Mutating an antibody against the hepatocyte growth factor receptor

A phenylalanine stands out from a strand of the target, with a lysine and a tyrosine just along the chain. The target is an IPT/TIG domain of the hepatocyte growth factor receptor from Pongo abelii, and the binder is an antibody Fv.

Target sequence: PAIYKVFPSSAPLEGGTRLTICGWDFGFRRNNKFDLKKTRVLLGNESCTLTLSESTMNILKCTVGPAMNKHFNMSIIISNGHGTTQYSTFSYV

Starting antibody: VH: QVQLQQWGAGLLKPSETLSLTCAVYGGSLSDYLWSWIRQPPGKGLEWIGEILQGEGTDYNPSLKSRVTMSVDTSKNQFSLKVSSVTAADTAVYFCARVELEYYLMDVWGKGTTVTVSS VL: QSVLTQPPSASGTPGQRVSISCSGSSSNIGSQEVWWYQQLPGTAPKLLIFLNNKRPSGVPDRFSGSKSGTSASLAISGLRSEDEADYYCAAVDSSTNALVFGTGTKVTVL

Here is the predicted structure of the unmutated complex.
């Protein structure tokens, strides 16, 4: 997978902000079919909950959870069952 | 076919607030990012920021403290404000649609010239 | 690097091939994809190339893009007078999440 852009790149500590992640190869391909069943989005060590109905192989929509403390330049890590990629510009503020 | 029409005050004094509006015809604001880009005279393009209806904004870090973008869904419009302008803010300002699948600025407004005088 | 560096100008005669370089850094071109925009005189920019080397519908195949390391290149083969324009590369810088444009190259057809 690969990431071109993350929007927005920051969220308040309360959580609930929805991220839009633009890129490619976000899912798992099998027999000319694509699905996102194995796709995971992490913000540092925490999960970003995918909205599968609004997500594609090129656009992931996920909702961040709450955080205890501010943290800057956290990694967004996407895994699709075959590989991983990361993008280093997410912050809880 | 989507078209963008933009307008706003073209002549400002230092310290005033620049305010521009972009109307979207032939399409909806939802499911796209909406962006402002500026071009100082004889210079290149500078990305100002982008907004996604109902989900927030991202701004160029060099301008973030002075920039606000907003959406008016009832009018199908999005807007830019730049506070505390100086001569360095003199530029042609473009609005653009950003297609999310490949992050493409695929539709542009015609530009609005903004001049900041002394 | 907060800006992508391009030569200020390039020129050729009709039918020639002109290449425009775009130099960035590891946080932008080196790790990200490259877009190219064409700006004809007095007009808004128009998307020319996306994802390093792909053309949107309506862009002739004489425009091609490539990327290697922290640099990208746009090539115009079979140069025509209507290609006289400014050309800008663009990439997202992953360290700032900001879209960064190149300095621009004015192509002149002699």
């Amino acid at each position: 997978p690969a990431i071109y852009k993350v929007f927005p790149s920051s969220a308040p500590l309360e959580g609930g902000t929805r991220l839009t992640i633009c890129g490619w190869d976000f899912g798992f391909r099998r027999n000319n079919k694509f699905d996102l069943k194995k796709t995971r989005v992490l913000l540092g060590n925490e999960s970003c909950t995918l909205t599968l109905s609004e997500s594609t192989m090129n656009i992931l929509k996920c909702t961040v959870g709450p955080a205890m403390n501010k943290h800057f330049n956290m990694s967004i890590i996407i895994s699709n069952g075959h590989g991983t990629t990361q993008y280093s510009t997410f912050s809880y503020v | 076919q989507v078209q963008l029409q933009q307008w706003g005050a073209g002549l400002l004094k230092p310290s005033e607030t620049l305010s521009l509006t972009c109307a979207v015809y032939g399409g909806s604001l939802s499911d796209y990012l909406w962006s402002w880009i500026r071009q100082p005279p004889g210079k290149g393009l500078e990305w100002i920021g982008e907004i996604l209806q109902g989900e927030g904004t991202d701004y160029n870090p060099s301008l973030k403290s002075r920039v606000t973008m907003s959406v008016d869904t009832s009018k199908n419009q999005f807007s830019l404000k730049v506070s505390s302008v100086t001569a360095a803010d003199t530029a042609v300002y473009f609005c653009a649609r950003v297609e999310l699948e490949y992050y493409l600025m695929d539709v542009w407004g015609k530009g609005t010239t903004v001049t900041v005088s002394s | 690097q907060s800006v992508l560096t391009q030569p200020p100008s390039a020129s050729g005669t009709p039918g020639q091939r002109v290449s425009i370089s775009c130099s960035g850094s590891s946080s932008n071109i080196g790790s990200q994809e490259v877009w190219w925009y064409q700006q004809l005189p007095g007009t808004a920019p128009k998307l020319l190339i996306f994802l390093n080397n792909k053309r949107p519908s309506g862009v002739p195949d004489r425009f091609s893009g490539s990327k290697s390391g922290t640099s990208a290149s746009l090539a115009i083969s079979g140069l025509r007078s209507e290609d006289e324009a400014d050309y800008y590369c663009a990439a997202v810088d992953s360290s700032t999440n900001a879209l960064v444009f190149g300095t621009g190259t004015k192509v002149t057809v002699l």

Every structure here is predicted and every outcome inferred from those predictions, with nothing measured. Numbering is sequential along each chain, not by an antibody scheme. Antibody residues are labelled heavy-chain or light-chain. Each round mutates the working design, the best so far.

1. What follows from mutating light-chain Val92 to Leu and Leu99 to Tyr, in CDR-L3? The valine rests against target Tyr4 and Lys5, while the original leucine only grazes that lysine. Predicted binding is impaired, and the working design stays. No reliable pose emerges, so crowding by the larger side chains is only a guess.

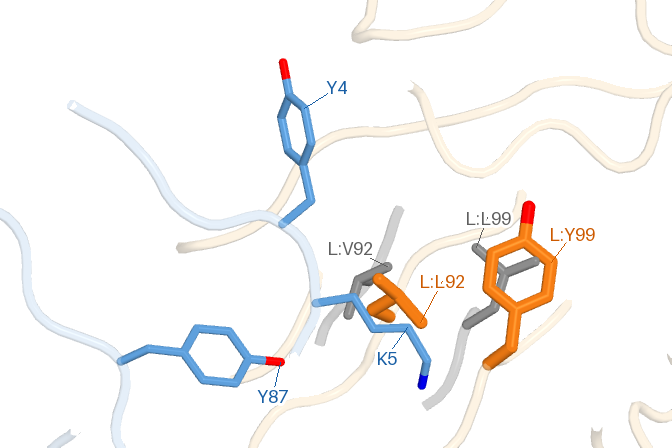
Light-chain Val92 to Leu and Leu99 to Tyr near target Tyr4, Lys5 and Tyr87, with old side chains gray, new ones orange and target residues blue. In every panel, a dashed line is a polar contact in that particular model; the discussion ignores those that don't recur across predictions.

2. Does binding rise with heavy-chain Glu55 to Phe and Tyr103 to Asp? The CDR-H2 glutamate forms salt bridges with target Arg18 and Lys61 and a hydrogen bond to Thr20; the CDR-H3 tyrosine lies against target Lys5. No, predicted binding falls sharply, and the pair is dropped. The model finds no convincing complex. Lost charge pairing or lost packing could be responsible.

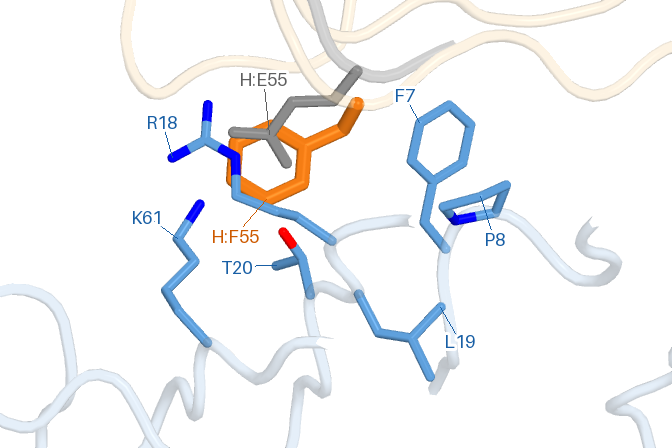
Heavy-chain Glu55 to Phe, with target Arg18, Thr20 and Lys61.

3. Will a variant with light-chain Gln32 to Val and Leu51 to His bind worse? The CDR-L1 glutamine hydrogen-bonds to the backbone of target Ile3, and the CDR-L2 leucine contacts target Tyr4. No, it is predicted to bind about equally, and is not kept. Both new residues meet target Tyr4, and the histidine also reaches Trp24. The hydrogen bond seems dispensable, or offset by packing.

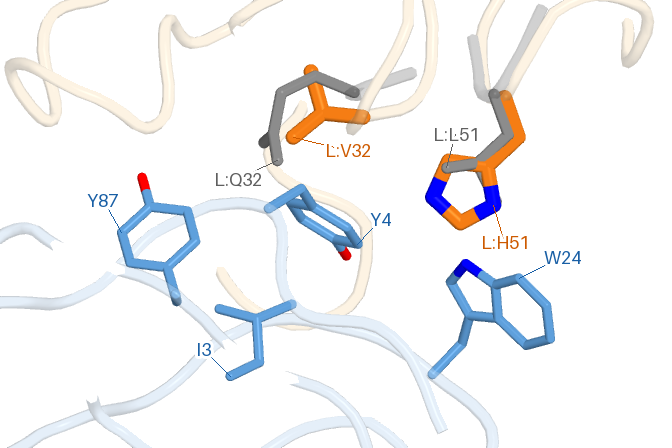
Light-chain Gln32 to Val and Leu51 to His, with target Ile3, Tyr4 and Trp24.

4. Do heavy-chain Tyr103 to Leu and light-chain Leu99 to Gly leave binding intact? Both original residues meet target Lys5, the second only faintly. Yes, predicted binding is essentially untouched, and the working design stays. The new leucine contacts target Tyr4, Lys5 and Cys22, the glycine makes no lasting contact, and neighbouring packing around the lysine rearranges. An aromatic ring appears unnecessary here.

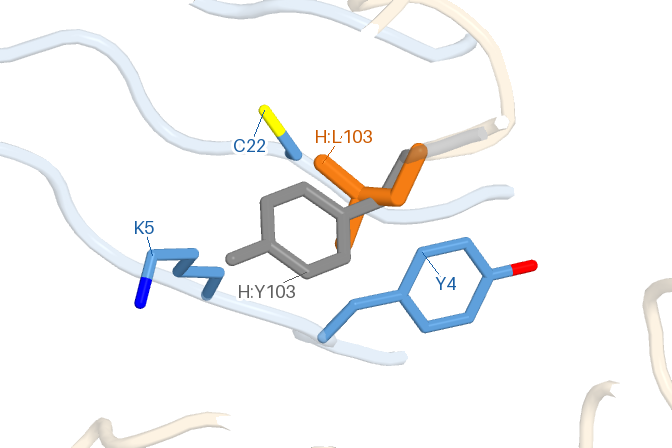
Heavy-chain Tyr103 to Leu, with target Tyr4, Lys5 and Cys22.

5. Do light-chain Asp93 to Ile and Ser94 to Gly sacrifice binding strength? In CDR-L3, the aspartate brushes target Tyr87, while the serine leans on that ring and hydrogen-bonds through its backbone to target Thr89. No, computed strength is preserved, though neither mutation is kept. Glycine retains the backbone bond, which may explain the tolerance. Light-chain Gln32 loses its hydrogen bond without evident cost.

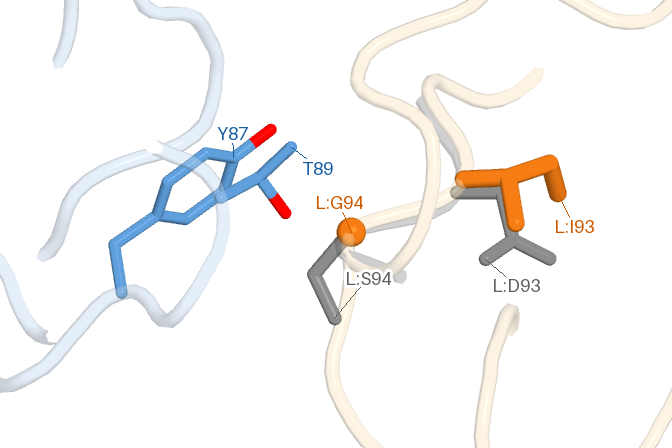
Light-chain Asp93 to Ile and Ser94 to Gly, with target Tyr87 and Thr89.

6. How does binding respond to heavy-chain Leu33 to Val and light-chain Leu51 to Ile? The first leucine, in CDR-H1, sits against target Phe7, and the second against target Tyr4. Modelled binding is impaired, and both are discarded. There is no trustworthy pose to inspect. Side chains that branch nearer the backbone may fit these rings less well, but either mutation could be the cause.

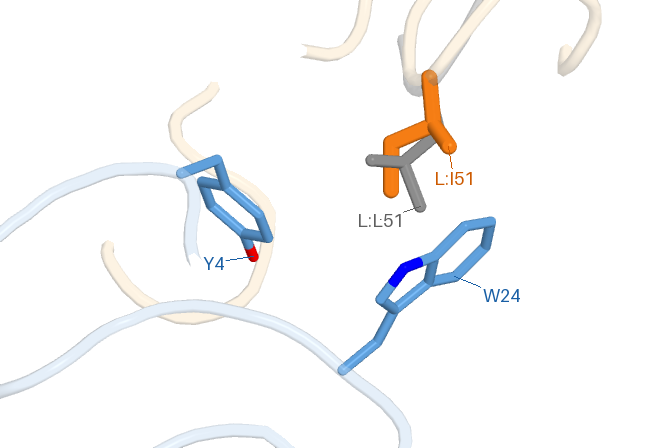
Light-chain Leu51 to Ile, with target Tyr4 and Trp24.

7. Does binding rise after heavy-chain Leu52 to Trp and Thr57 to Phe, in CDR-H2? The leucine contacts target Phe7, and the threonine skims target Phe7 and Pro8. No, it is predicted to fall steeply, so the working design stands. The antibody cannot be placed reliably; two bulky rings may be more than this space accepts.

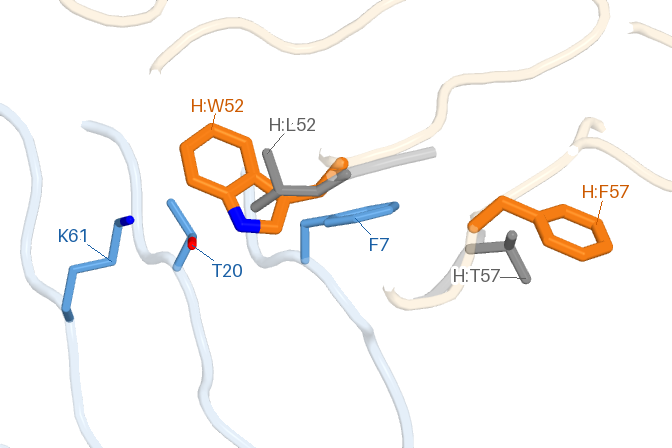
Heavy-chain Leu52 to Trp and Thr57 to Phe, with target Phe7, Thr20 and Lys61.

8. Will heavy-chain Leu52 to Phe and Thr57 to Val, replacing those same neighbours of target Phe7, make binding worse? No, predicted binding is better, and this becomes the working design. The new phenylalanine spans target Phe7, Thr20, Cys22 and Ile59, whereas the valine hardly meets the target. Elsewhere, heavy-chain Leu100 gains a backbone hydrogen bond to target Tyr4, and heavy-chain Glu55 loses its salt bridge to target Arg18. Fuller coverage of a largely nonpolar patch plausibly explains the pair's gain.

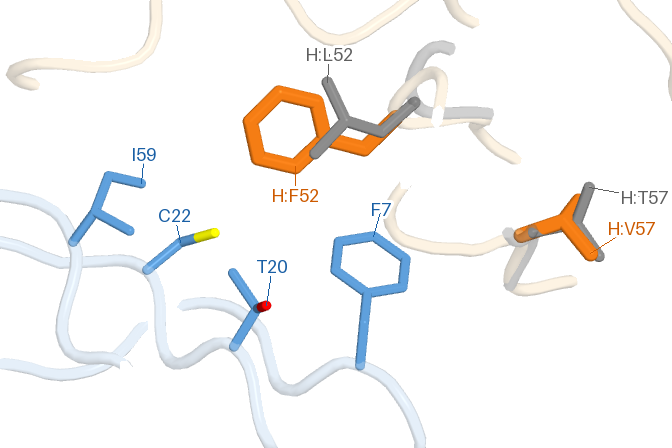
Heavy-chain Leu52 to Phe and Thr57 to Val, the old binder overlaid on the new pose, with target Phe7, Thr20, Cys22 and Ile59.

9. Do light-chain Glu33 to Phe and Asn97 to Tyr leave binding intact? The CDR-L1 glutamate now rests on target Trp24. The CDR-L3 asparagine hydrogen-bonds with target Lys5, Tyr87 and the Val6 backbone, and touches Thr89. No, they severely impair predicted binding and are dropped. No credible pose remains. A tyrosine probably cannot reproduce the asparagine's compact network, although the other mutation may contribute.

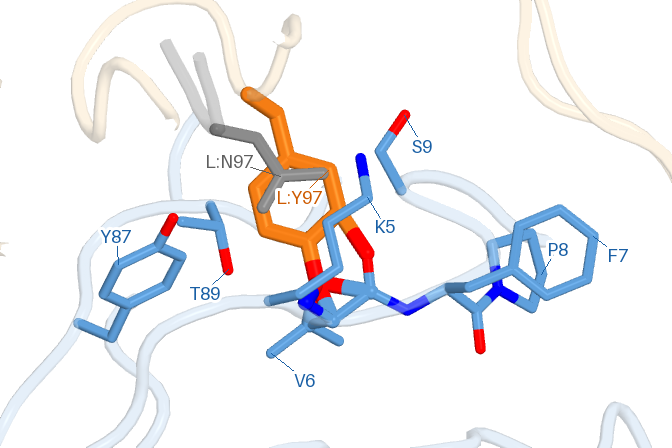
Light-chain Asn97 to Tyr, with target Lys5, Val6, Tyr87 and Thr89.

10. Is strength sacrificed by heavy-chain Leu100 to Tyr and light-chain Gln32 to Asn? The CDR-H3 leucine bonds through its backbone to target Tyr4, and the glutamine to the target Ile3 backbone. Yes, computed strength drops, and the working design stays. The new tyrosine keeps the backbone bond and reaches target Ile59, but the shorter asparagine scarcely meets Ile3. Other contacts disappear, including heavy-chain Tyr102 against target Trp24, so the cost may be spread across the interface.

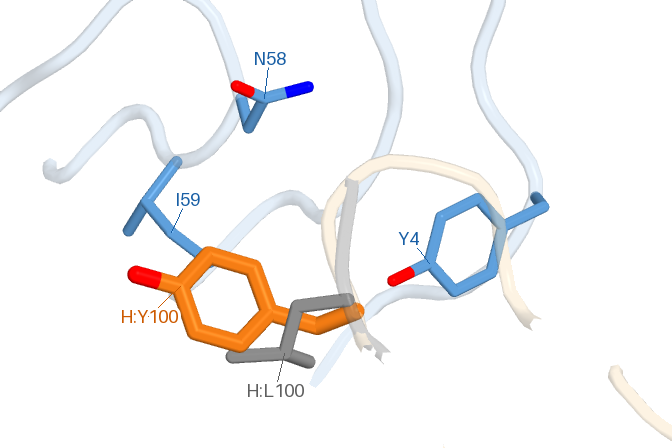
Heavy-chain Leu100 to Tyr, with target Tyr4, Asn58 and Ile59.

11. What comes of heavy-chain Tyr103 to Gln and light-chain Val92 to Leu? Both original residues now press against target Tyr4, the valine also against Tyr87. Predicted binding is greatly impaired, and neither is kept. No dependable pose is found. The same leucine appears in round 1, suggesting a tight space, though it is never tested alone.

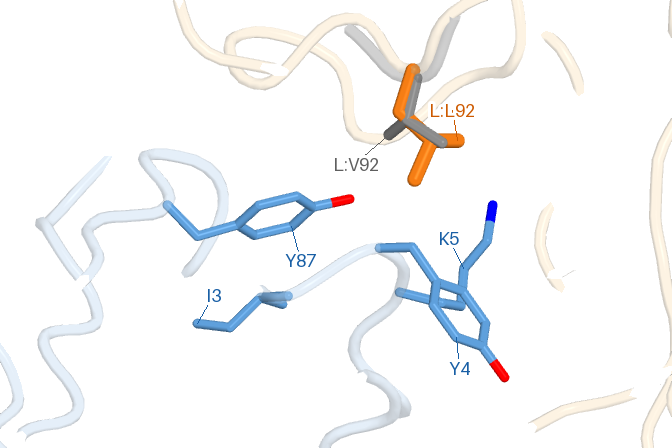
Light-chain Val92 to Leu, overlaid on the earlier design's pose, with target Tyr4, Lys5 and Tyr87.

12. Does binding rise with heavy-chain Tyr102 to Arg and light-chain Asn97 to Asp? The CDR-H3 tyrosine lies against target Trp24, and the asparagine bonds to target Lys5, Val6 and Tyr87. No, modelled binding falls sharply, and the pair is rejected. With no settled pose, the cause is uncertain. Aspartate lacks asparagine's side-chain hydrogen-bond donor and arginine replaces a ring with a charge, so either could hurt.

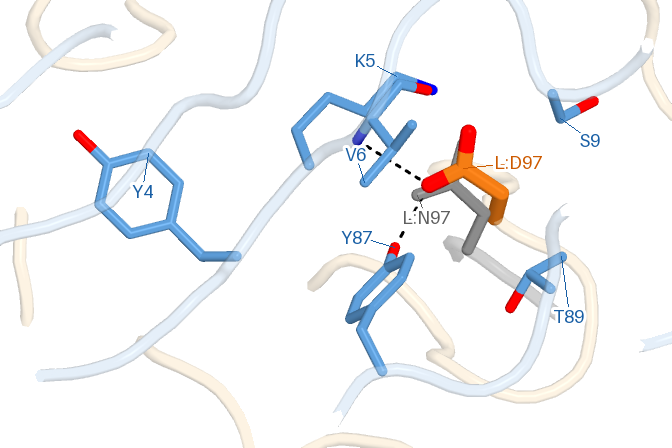
Light-chain Asn97 to Asp, with target Lys5, Val6, Tyr87 and Thr89.

13. Will a variant with heavy-chain Val57 to Thr and Glu99 to Asp bind worse? The valine only grazes target Phe7, as the CDR-H3 glutamate does target Tyr4. No, it is expected to bind about equally, and the working design is unchanged. Both contacts stay marginal. Restoring threonine without evident cost suggests that heavy-chain Phe52 supplies most of the gain in round 8.

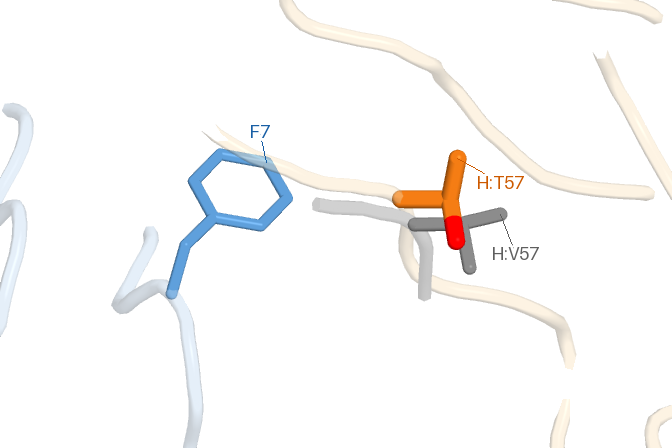
Heavy-chain Val57 to Thr, with target Phe7.

14. Does binding stay intact after heavy-chain Asp58 to Glu and light-chain Gln32 to Trp? The CDR-H2 aspartate forms a salt bridge with target Lys5, and the glutamine bonds to the target Ile3 backbone. No, predicted binding suffers badly, and both are discarded. The complex has no reliable arrangement. The longer acid may misplace its charge, or the tryptophan may not fit.

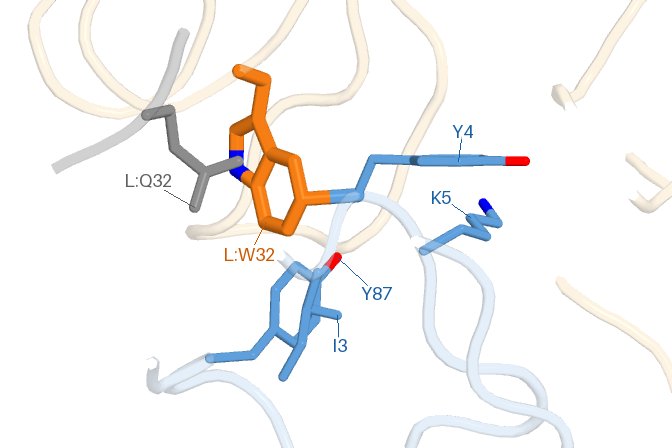
Light-chain Gln32 to Trp, with target Ile3, Tyr4 and Tyr87.

15. Do heavy-chain Val57 to Thr and light-chain Gln32 to Arg sacrifice strength? The valine brushes target Phe7, and the glutamine holds its bond to target Ile3. Yes, much of the predicted strength is lost, and the working design stays. No clear pose survives. Since the threonine is tolerated in round 13, arginine is the likely cause, perhaps through its length or positive charge.

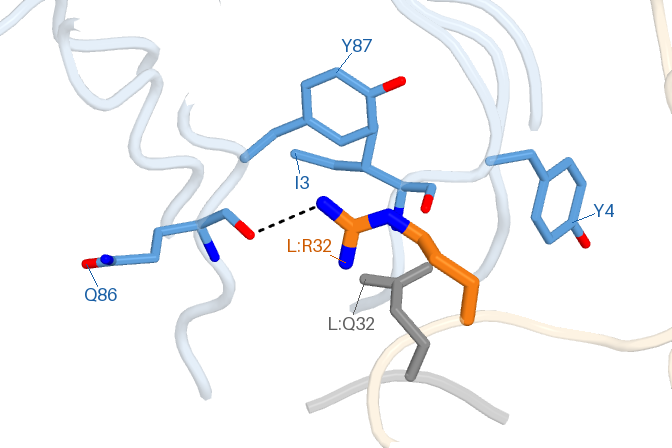
Light-chain Gln32 to Arg, with target Ile3, Tyr4, Gln86 and Tyr87.

16. What is the effect of heavy-chain Gly56 to Leu and Leu100 to Phe? The CDR-H2 glycine scarcely reaches target Phe7, and the original leucine makes its backbone bond to target Tyr4. Predicted binding improves, and both mutations enter the working design. The new leucine covers target Phe7 and Thr20, while the phenylalanine keeps the backbone bond and contacts target Asn58 and Ile59. Heavy-chain Glu55 releases target Thr20 and Lys61, and heavy-chain Gln53 hydrogen-bonds to that lysine instead. Added nonpolar packing probably helps, but the two contributions cannot be separated.

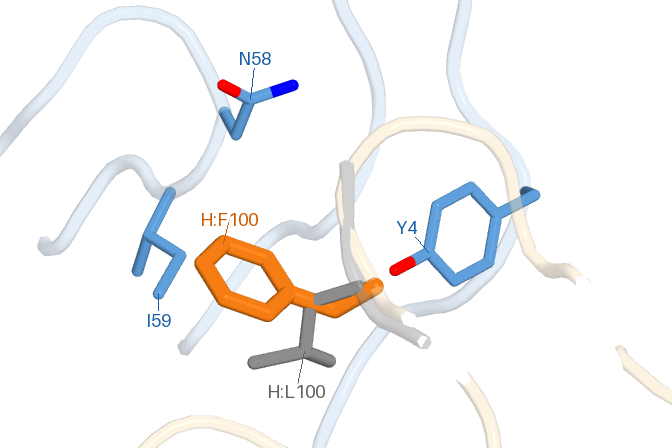
Heavy-chain Leu100 to Phe, with target Tyr4, Asn58 and Ile59.

17. Does binding rise after heavy-chain Glu50 to Leu and Leu56 to Val? The CDR-H2 glutamate forms a salt bridge with target Lys5, and the existing leucine covers target Phe7 and Thr20. No, computed binding falls steeply, and the pair is dropped. The salt bridge vanishes, the valine makes no stable contact, and the pose shifts, taking heavy-chain Leu33 and Asp58 off target Phe7. Lost charge and shorter reach may both matter.

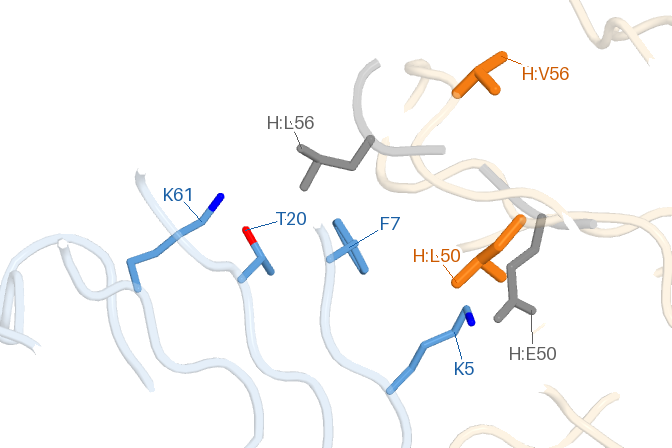
Heavy-chain Glu50 to Leu and Leu56 to Val, with target Lys5, Phe7 and Thr20.

The best design comes from round 16 and carries heavy-chain Leu52 to Phe, Gly56 to Leu, Thr57 to Val and Leu100 to Phe. It is predicted to bind far better than the start, with moderate confidence in the modelled interface.

Final antibody: VH: QVQLQQWGAGLLKPSETLSLTCAVYGGSLSDYLWSWIRQPPGKGLEWIGEIFQGELVDYNPSLKSRVTMSVDTSKNQFSLKVSSVTAADTAVYFCARVEFEYYLMDVWGKGTTVTVSS VL: QSVLTQPPSASGTPGQRVSISCSGSSSNIGSQEVWWYQQLPGTAPKLLIFLNNKRPSGVPDRFSGSKSGTSASLAISGLRSEDEADYYCAAVDSSTNALVFGTGTKVTVL

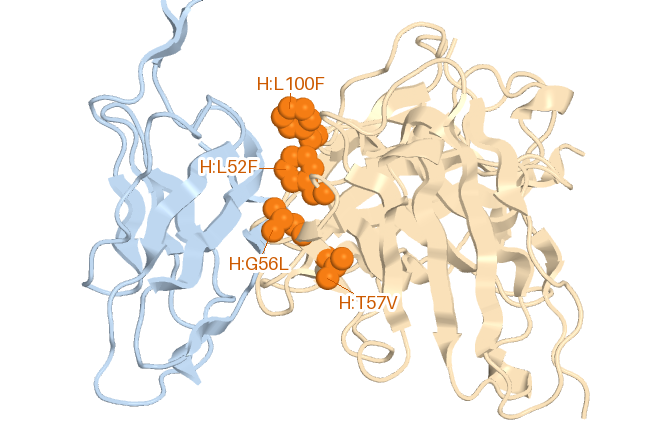
The whole final complex, with the target pale blue, the antibody pale orange and side chains that differ from the start as orange spheres.

What does this target want from a binder? The predictions favor broad nonpolar coverage of target Phe7, Thr20, Cys22 and Ile59, supplied by heavy-chain Leu33, Phe52, Leu56 and Phe100. They favor acids at heavy-chain 50 and 58 beside target Lys5, and asparagine at light-chain 97 for its hydrogen bonds. Around target Tyr4 and Trp24, they favor keeping valine at light-chain 92, tyrosine at heavy-chain 102, and tyrosine or leucine at heavy-chain 103. The salt bridges of heavy-chain Glu55 appear dispensable.

The predictions disfavor arginine or tryptophan at light-chain 32, aspartate or glutamine at heavy-chain 103, tryptophan at heavy-chain 52 together with phenylalanine at 57, and shortening the leucines that reach target Phe7. Because every round pairs two mutations, these preferences for single positions remain inferences.